# Swaps in an antibody Fv against a ubiquitin-like domain-containing protein

The target was a ubiquitin-like domain-containing protein from Eubacteriales.

Target sequence: MILVEVQVPVLNRRYDFELDEESLVADLTELVAELIREKEELTGKTEKHCFYVLEQERILREDETLEQQGVRNGNILYLI

Starting Fv, numbered sequentially along each chain: VH: EVQLQESGTELVKPGASVKISCKASGYTSTFYLDHWVKQRPEQGLEWIGYIRSHSGKTKYNEKFKVKATLTADQSSSTAYMQLNSLTSEDSAVYFCKRRPIVGLGQEYWGQGTTLTVSS VL: DIELTQSPSSLSASLGGKVTITCKASQDVDYQLGWYQHKPGKGPRLLIHYVSLLIPGIPSRFRGSGSGRDYSFSISNLEGGDIATYYCLQFYSGYTFGGGTKLEIK

Modelled complex:
């Protein structure tokens, strides 16, 4: 488990999340997006989301884990 | 509220096997890690391993890789740990612990299962 | 594997006092260290997460600090209910508990 800051530019919001770095990015983005939608009481269709890692200046591949892609405790992830 | 219920106390003979269960109630997510922890008074707490609910993938402490086999039944929200070739060193209290894969510090513990291996 | 050396193995202290427990890792664990309380007949209880983050509902007289390989945990204003064994846990690489510290209050 790592502690990361998730920023959501379209909402201008920041969240702290503990993520399982050994789960697939695809699963983590889905769950993070769902939890944020519930917290912000948003409605509408679920869109696919990506993580952009500020420290690496790149979008993560969905079919690999955070750990496999070198995401570390304290990193900042943009949910786009 | 979420509760983890472990199977009852076990008294077994050396060389046998046992399967301990951990069933959650009040837990609605299908994405979680179920950990197992061994507790002995003189040796303290030892991490055994975990299983991921949605993939069935496991990780083991190398010390327990042969001794323990972790499985899960996601449809019943139940995790299992099988301990093989039991010896007196396996006499302990065994705890299950559940964590969501996304959250902030939430964890749920079972009440513990006491295993006694006696000849 | 990461080893945690927890000190001391046992403590005796007075009501209202303060105790400090240390946990030294064999390598840098990048703040991925927590502190547990364990009482007989109950499951372990997470007190402090990521070195210094107090779990909701835990009194602020429990404190944690540290970085790198060297971590500390303290309990101030000791109460009888604090009689327990305390463990550090690293989760940077695998999961490793410290050896535990038994706290007695006289």
């Amino acid at each position: 488990m790592i502690l990361v800051e998730v920023q959501v530019p379209v909402l201008n919001r920041r969240y702290d999340f503990e993520l399982d770095e050994e789960s697939l990015v695809a699963d983590l983005t889905e769950l993070v997006a769902e939890l944020i939608r519930e917290k912000e009481e948003l409605t509408g269709k679920t869109e696919k989301h990506c993580f952009y890692v500020l420290e690496q200046e790149r979008i993560l591949r969905e079919d690999e884990t955070l750990e496999q892609q070198g995401v570390r405790n304290g990193n900042i992830l943009y949910l786009i | 509220e979420v509760q983890l219920q472990e199977s009852g106390t076990e008294l077994v003979k050396p060389g046998a096997s046992v399967k301990i269960s951990c069933k959650a109630s009040g837990y609605t997510s299908t994405f979680y890690l179920d950990h197992w922890v061994k507790q002995r008074p003189e040796q303290g707490l030892e991490w055994i391993g975990y299983i991921r609910s949605h993939s069935g993938k496991t990780k083991y402490n190398e010390k327990f890789k042969v001794k323990a086999t972790l499985t899960a039944d996601q449809s019943s929200s139940t995790a299992y740990m099988q301990l093989n070739s039991l010896t007196s060193e396996d006499s302990a209290v065994y705890f299950c612990k559940r964590r969501p894969i996304v959250g902030l510090g939430q964890e749920y513990w079972g009440q513990g299962t006491t295993l006694t291996v006696s000849s | 594997d990461i080893e945690l050396t927890q000190s001391p193995s046992s403590l005796s202290a007075s009501l209202g006092g303060k105790v400090t427990i240390t946990c030294k890792a064999s390598q840098d664990v990048d703040y991925q260290l927590g502190w547990y309380q364990h009482k007989p007949g109950k499951g372990p209880r997470l007190l402090i997460h990521y070195v210094s983050l107090l779990i909701p509902g835990i009194p602020s007289r429990f404190r944690g600090s540290g970085s790198g390989r060297d971590y500390s945990f303290s309990i101030s204003n000791l109460e009888g209910g604090d009689i327990a064994t305390y463990y550090c846990l690293q989760f940077y690489s695998g999961y490793t508990f410290g050896g535990g510290t038994k706290l007695e209050i006289k």

All structures and outcomes here came from computation, not from measured binding.

## Round 1: heavy-chain L33F and G103P

When introduced into the starting design, heavy-chain L33F and G103P sharply impaired predicted binding. Leu33 in CDR-H1 had only grazed target Met1 and Asp20, while Gly103 in CDR-H3 had made a backbone-to-backbone hydrogen bond with target Glu18. The variant could not be placed reliably. Proline lacks an amide hydrogen and may have disrupted that pairing, although the bulkier Phe33 could also have been responsible.

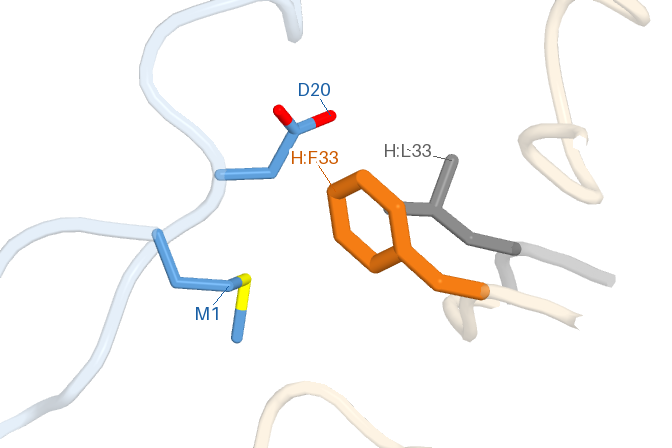
Heavy-chain L33F near target Met1 and Asp20, with the old side chain gray, the new one orange and target residues blue. The close-ups each come from a single predicted structure, whose polar contacts are dashed; the description keeps to bonds found in a majority of the models.

## Round 2: heavy-chain G103D

Summed up in a word, the prediction for heavy-chain G103D was "worse". Asp103 lost the backbone bond to target Glu18 and merely brushed target Asp16. Heavy-chain Phe31, Tyr50 and Ile101 also lost contacts. Together with the proline variant, this suggested that glycine's small size and flexibility let the loop lie against the target's strand.

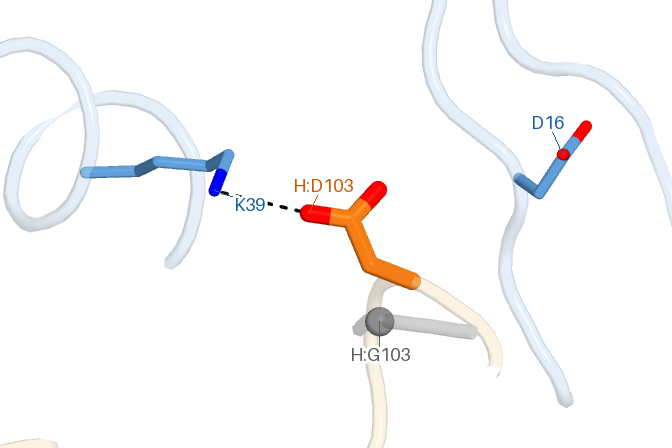
Heavy-chain G103D near target Asp16 and Lys39, with the old binder laid onto the new pose.

## Round 3: heavy-chain G105R and light-chain D30E

Swapped into the working design, heavy-chain G105R and light-chain D30E impaired modelled binding. The backbone of Gly105 in CDR-H3 had hydrogen-bonded to target Glu18, which Arg105 hardly reached despite its complementary charge. In CDR-L1, Glu30 lost the backbone bond from Asp30 to target Asn73. Heavy-chain Lys59 also lost its salt bridge to target Glu22. Neither swap could be blamed alone.

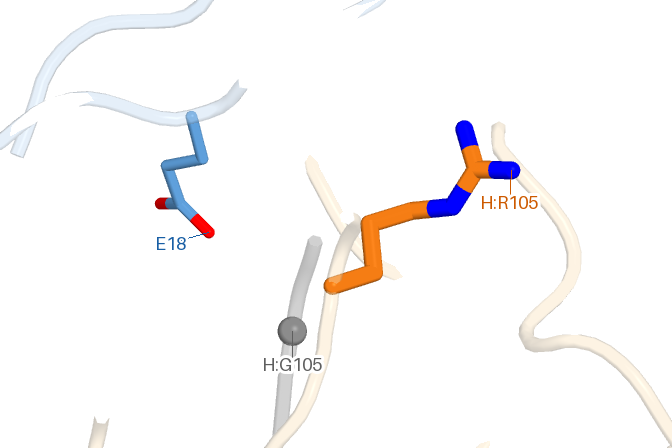
Heavy-chain G105R beside target Glu18.

## Round 4: heavy-chain V102T

With heavy-chain V102T, predicted binding weakened. Val102 in CDR-H3 had nestled between target strand residues Phe17 and Leu19 and helix residues Leu31, Val32 and Leu35. Threonine kept only Leu19 and Leu31. It has nearly valine's shape, so the likely cost was putting a hydroxyl into a hydrophobic pocket.

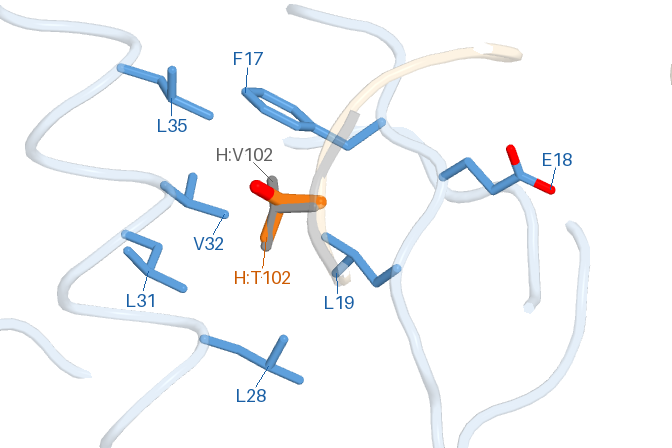
Heavy-chain V102T among target Phe17, Leu19, Leu31, Val32 and Leu35.

## Round 5: heavy-chain R52I

At a quick pass, heavy-chain R52I seemed to hurt predicted binding badly. Arg52 in CDR-H2 had formed salt bridges with Asp20 and Glu22 in an acidic target loop. Isoleucine offers neither charge nor hydrogen bonding there, which may explain why no dependable complex emerged.

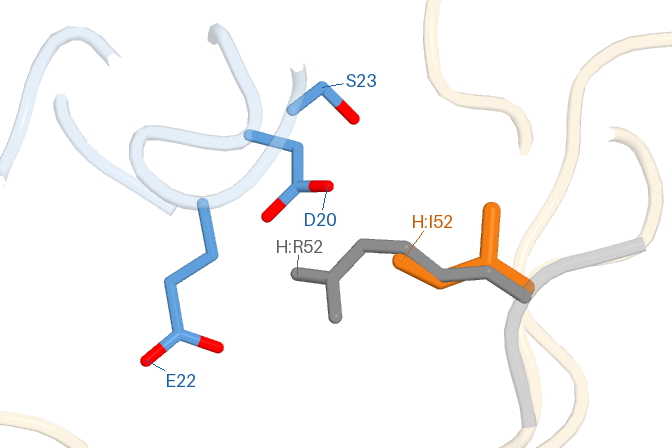
Heavy-chain R52I, laid onto the earlier design's pose, near target Asp20, Glu22 and Ser23.

## Round 6: heavy-chain V102F

Introducing heavy-chain V102F greatly impaired computed binding. Valine's snug fit between the target's strand and helix gave way to an uncertain placement of the whole binder. The ring was probably too large: this pocket appeared to need a side chain both nonpolar and compact.

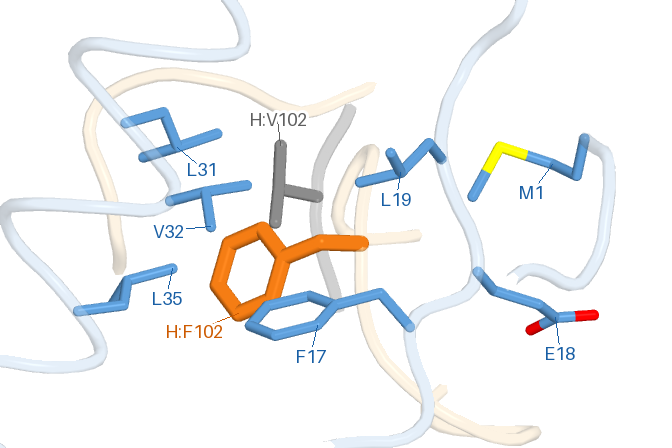
Heavy-chain V102F among target Phe17, Leu19, Leu31, Val32 and Leu35.

## Round 7: heavy-chain R52Y

In brief, heavy-chain R52Y was predicted to be far worse. As with isoleucine, no trustworthy binding mode was found. Tyrosine can donate a hydrogen bond, but its large, neutral ring apparently could not stand in for arginine against target Asp20 and Glu22.

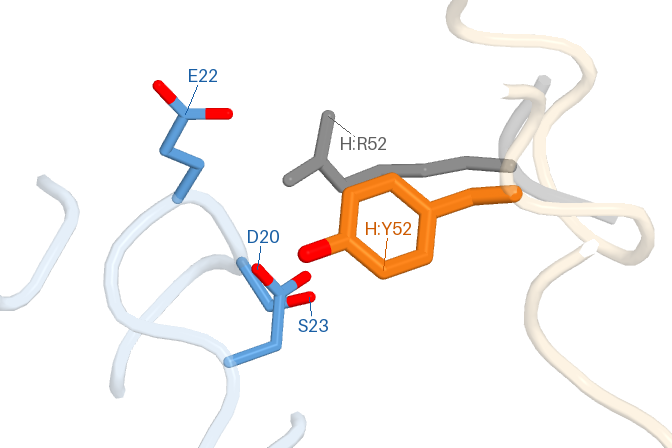
Heavy-chain R52Y, laid onto the earlier design's pose, near target Asp20, Glu22 and Ser23.

## Round 8: light-chain D30T and Y92T

Placed in the working design, light-chain D30T and Y92T did not appreciably alter predicted binding. Thr30 kept the bond to target Asn73, which ran through the binder's backbone and so did not require aspartate. Position 92 in CDR-L3 made no lasting target contact with either side chain. The starting design remained the working design.

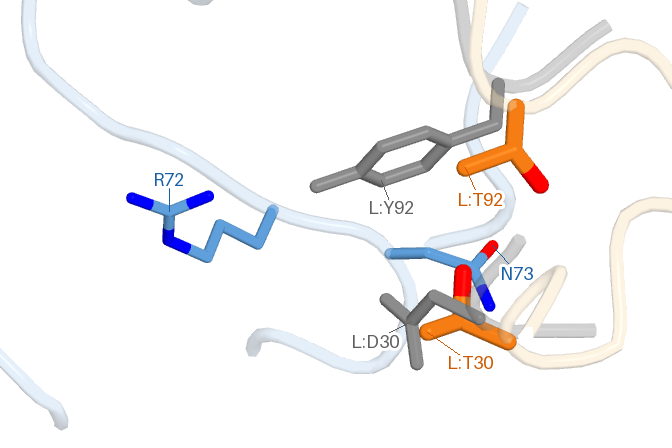
Light-chain D30T and Y92T, shown with target Arg72 and Asn73.

## Round 9: light-chain Q32R

With light-chain Q32R, predicted binding improved. Gln32 in CDR-L1 had hydrogen-bonded to the backbone of target Met1 and rested against Asn73. Arginine kept the Met1 bond and traded the Asn73 contact for a salt bridge to target Glu21. That charge pairing plausibly outweighed losses elsewhere, including heavy-chain Phe31 against target Leu31 and heavy-chain Tyr50's bond to Glu22. The swap was carried forward.

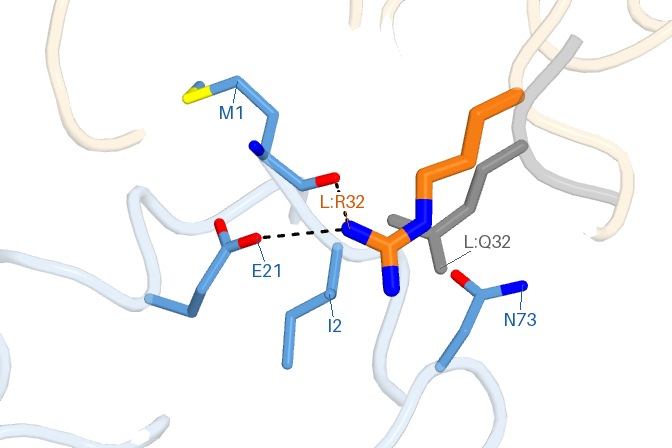
Light-chain Q32R near target Met1, Ile2, Glu21 and Asn73.

## Round 10: heavy-chain K57R and R99Q

On a quick look, heavy-chain K57R and R99Q seemed to help modelled binding. Position 57 in CDR-H2 had no stable target contact before or after. In CDR-H3, Gln99 gave up arginine's salt bridge to target Glu18 and lay against Met1, while heavy-chain Phe31 regained target Leu31. These contacts did not clearly explain the gain or assign it to either swap. Both were kept.

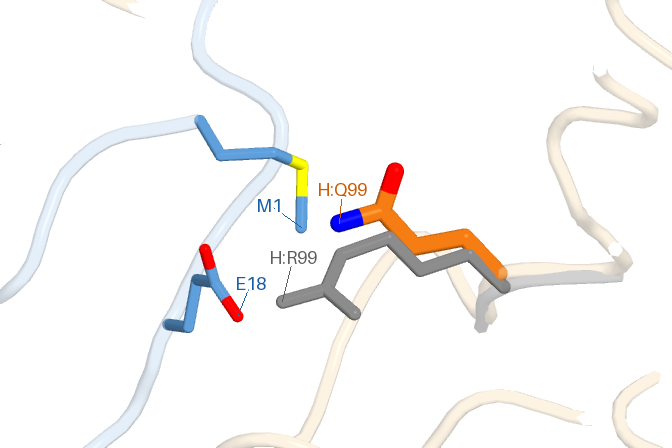
Heavy-chain R99Q near target Met1 and Glu18.

## Round 11: heavy-chain T30K and R52H

When added to the binder, heavy-chain T30K and R52H had little effect on predicted binding. Position 30 in CDR-H1 made no persistent contact either way. His52 exchanged the salt bridges to target Asp20 and Glu22 for a hydrogen bond to Ser23. Its small polar ring may have suited this loop better than isoleucine or tyrosine, though the surrounding design had also changed since those rounds. Neither swap was adopted here.

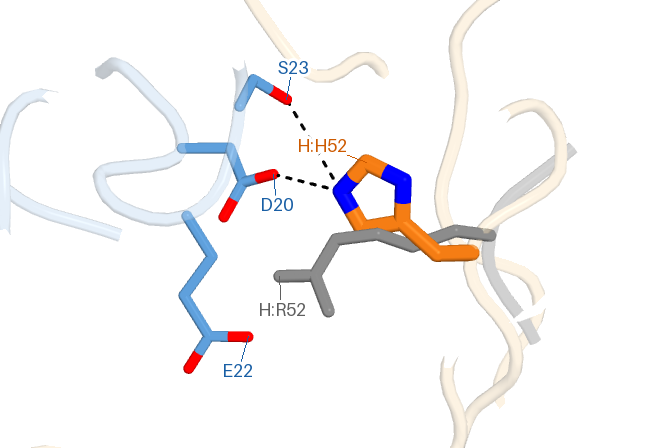
Heavy-chain R52H near target Asp20, Glu22 and Ser23.

## Round 12: heavy-chain F31Y, R52H and H54N

For heavy-chain F31Y, R52H and H54N, the one-word prediction was "better". Each swapped position actually touched the target less. Tyr31 only skimmed target Asp27 and Leu31, where phenylalanine had packed. His52 grazed target Asp20 and Ser23, and Asn54 in CDR-H2 lost histidine's faint contact with Asp27.

The gains lay nearby. Heavy-chain Arg57 took over the salt bridges to target Asp20 and Glu22, and heavy-chain Leu33 settled against Asp20. Shortening residue 52 may have made room, but R52H had not produced this arrangement in round 11, so the credit belonged to the combination. All three entered the working design.

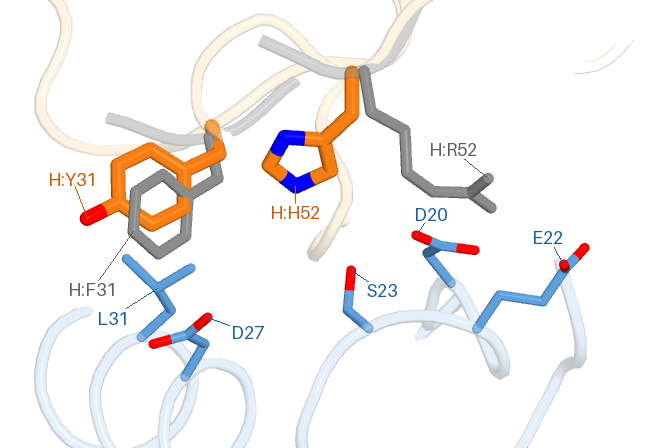
Heavy-chain R52H and F31Y near target Asp20, Glu22, Ser23, Asp27 and Leu31.

## Round 13: heavy-chain R57K

Swapped into the working design, heavy-chain R57K impaired computed binding. Lysine kept the charge but held neither target Asp20 nor Glu22, and heavy-chain Leu33 slipped off Asp20. New contacts from heavy-chain Tyr31 and His52 did not compensate. Arginine's longer reach and broad guanidinium group probably let it span both carboxylates in this background, so Arg57 stayed.

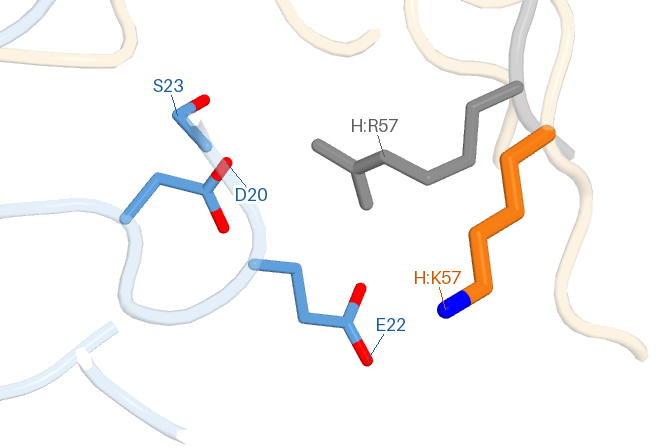
Heavy-chain R57K near target Asp20, Glu22 and Ser23.

## Round 14: heavy-chain L104N

With heavy-chain L104N, predicted binding weakened sharply. Leu104 in CDR-H3 had packed against target Asp16, whereas asparagine found no steady partner. Heavy-chain Leu33 again left target Asp20, although Tyr31 and His52 gained contacts. Leucine may also have supported the loop between Gly103 and Gly105, since the lost contacts alone hardly explained so large a drop.

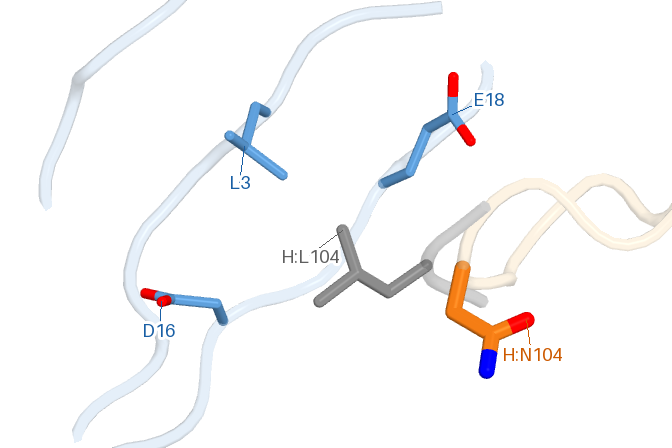
Heavy-chain L104N near target Leu3, Asp16 and Glu18.

## Round 15: heavy-chain H52K, R57K and G105F

A quick pass on heavy-chain H52K, R57K and G105F suggested serious harm to predicted binding. Lys52 picked up the salt bridges to target Asp20 and Glu22 that were lost at position 57. Phe105 packed on target Leu3 and Glu18 but gave up glycine's backbone bond to Glu18. Light-chain His49 lost its packing on Glu18, and light-chain Tyr50 its bond to Met1. Crowding by the ring was a plausible cause, but R57K had already hurt alone and the effects could not be separated.

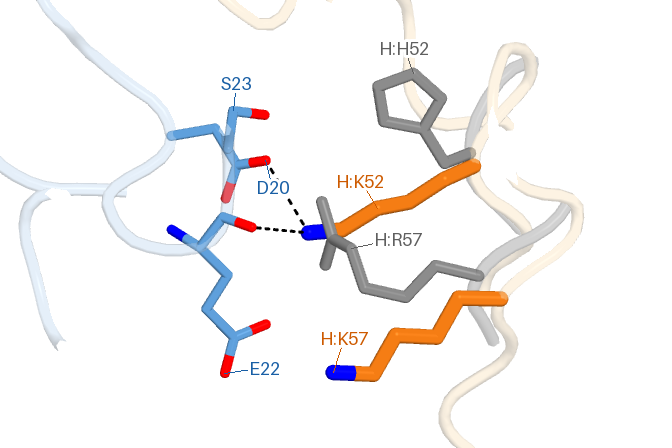
Heavy-chain H52K and R57K near target Asp20, Glu22 and Ser23.

## The resulting design

The best design came from round 12 and carried heavy-chain F31Y, R52H, H54N, K57R and R99Q with light-chain Q32R. Its interface was modelled with confidence, and its predicted binding was far better than the start's.

Final sequence: VH: EVQLQESGTELVKPGASVKISCKASGYTSTYYLDHWVKQRPEQGLEWIGYIHSNSGRTKYNEKFKVKATLTADQSSSTAYMQLNSLTSEDSAVYFCKRQPIVGLGQEYWGQGTTLTVSS VL: DIELTQSPSSLSASLGGKVTITCKASQDVDYRLGWYQHKPGKGPRLLIHYVSLLIPGIPSRFRGSGSGRDYSFSISNLEGGDIATYYCLQFYSGYTFGGGTKLEIK

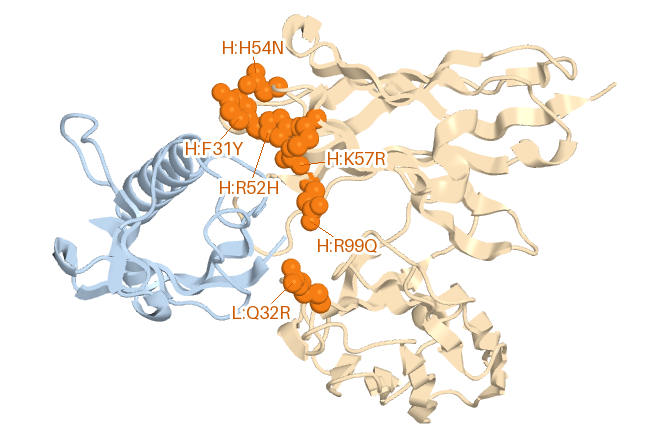
The whole final complex, with the target pale blue, the binder pale orange and side chains that differ from the start as orange spheres.

## What this target wanted

The predictions favored a CDR-H3 lying along the target's strand, with heavy-chain Ile101 and Gly103 pairing backbones with Asp20 and Glu18. Compact, nonpolar Val102 filled the pocket between strand and helix, Leu104 covered Asp16, and Gly105 bonded to Glu18 alongside light-chain His49 and Tyr50.

At the target's acidic loop, they favored well-placed positive charge: light-chain Arg32 at Glu21, heavy-chain Lys59 at Glu22, and heavy-chain Arg57 across Asp20 and Glu22, with histidine beside it at 52.

On the heavy chain, the predictions argued against polarity or bulk at 102, asparagine at 104, isoleucine or tyrosine in place of Arg52, and lysine at 57 once arginine was engaged. Replacing Gly103 or Gly105 also fared poorly, although Gly105 was only changed alongside other swaps.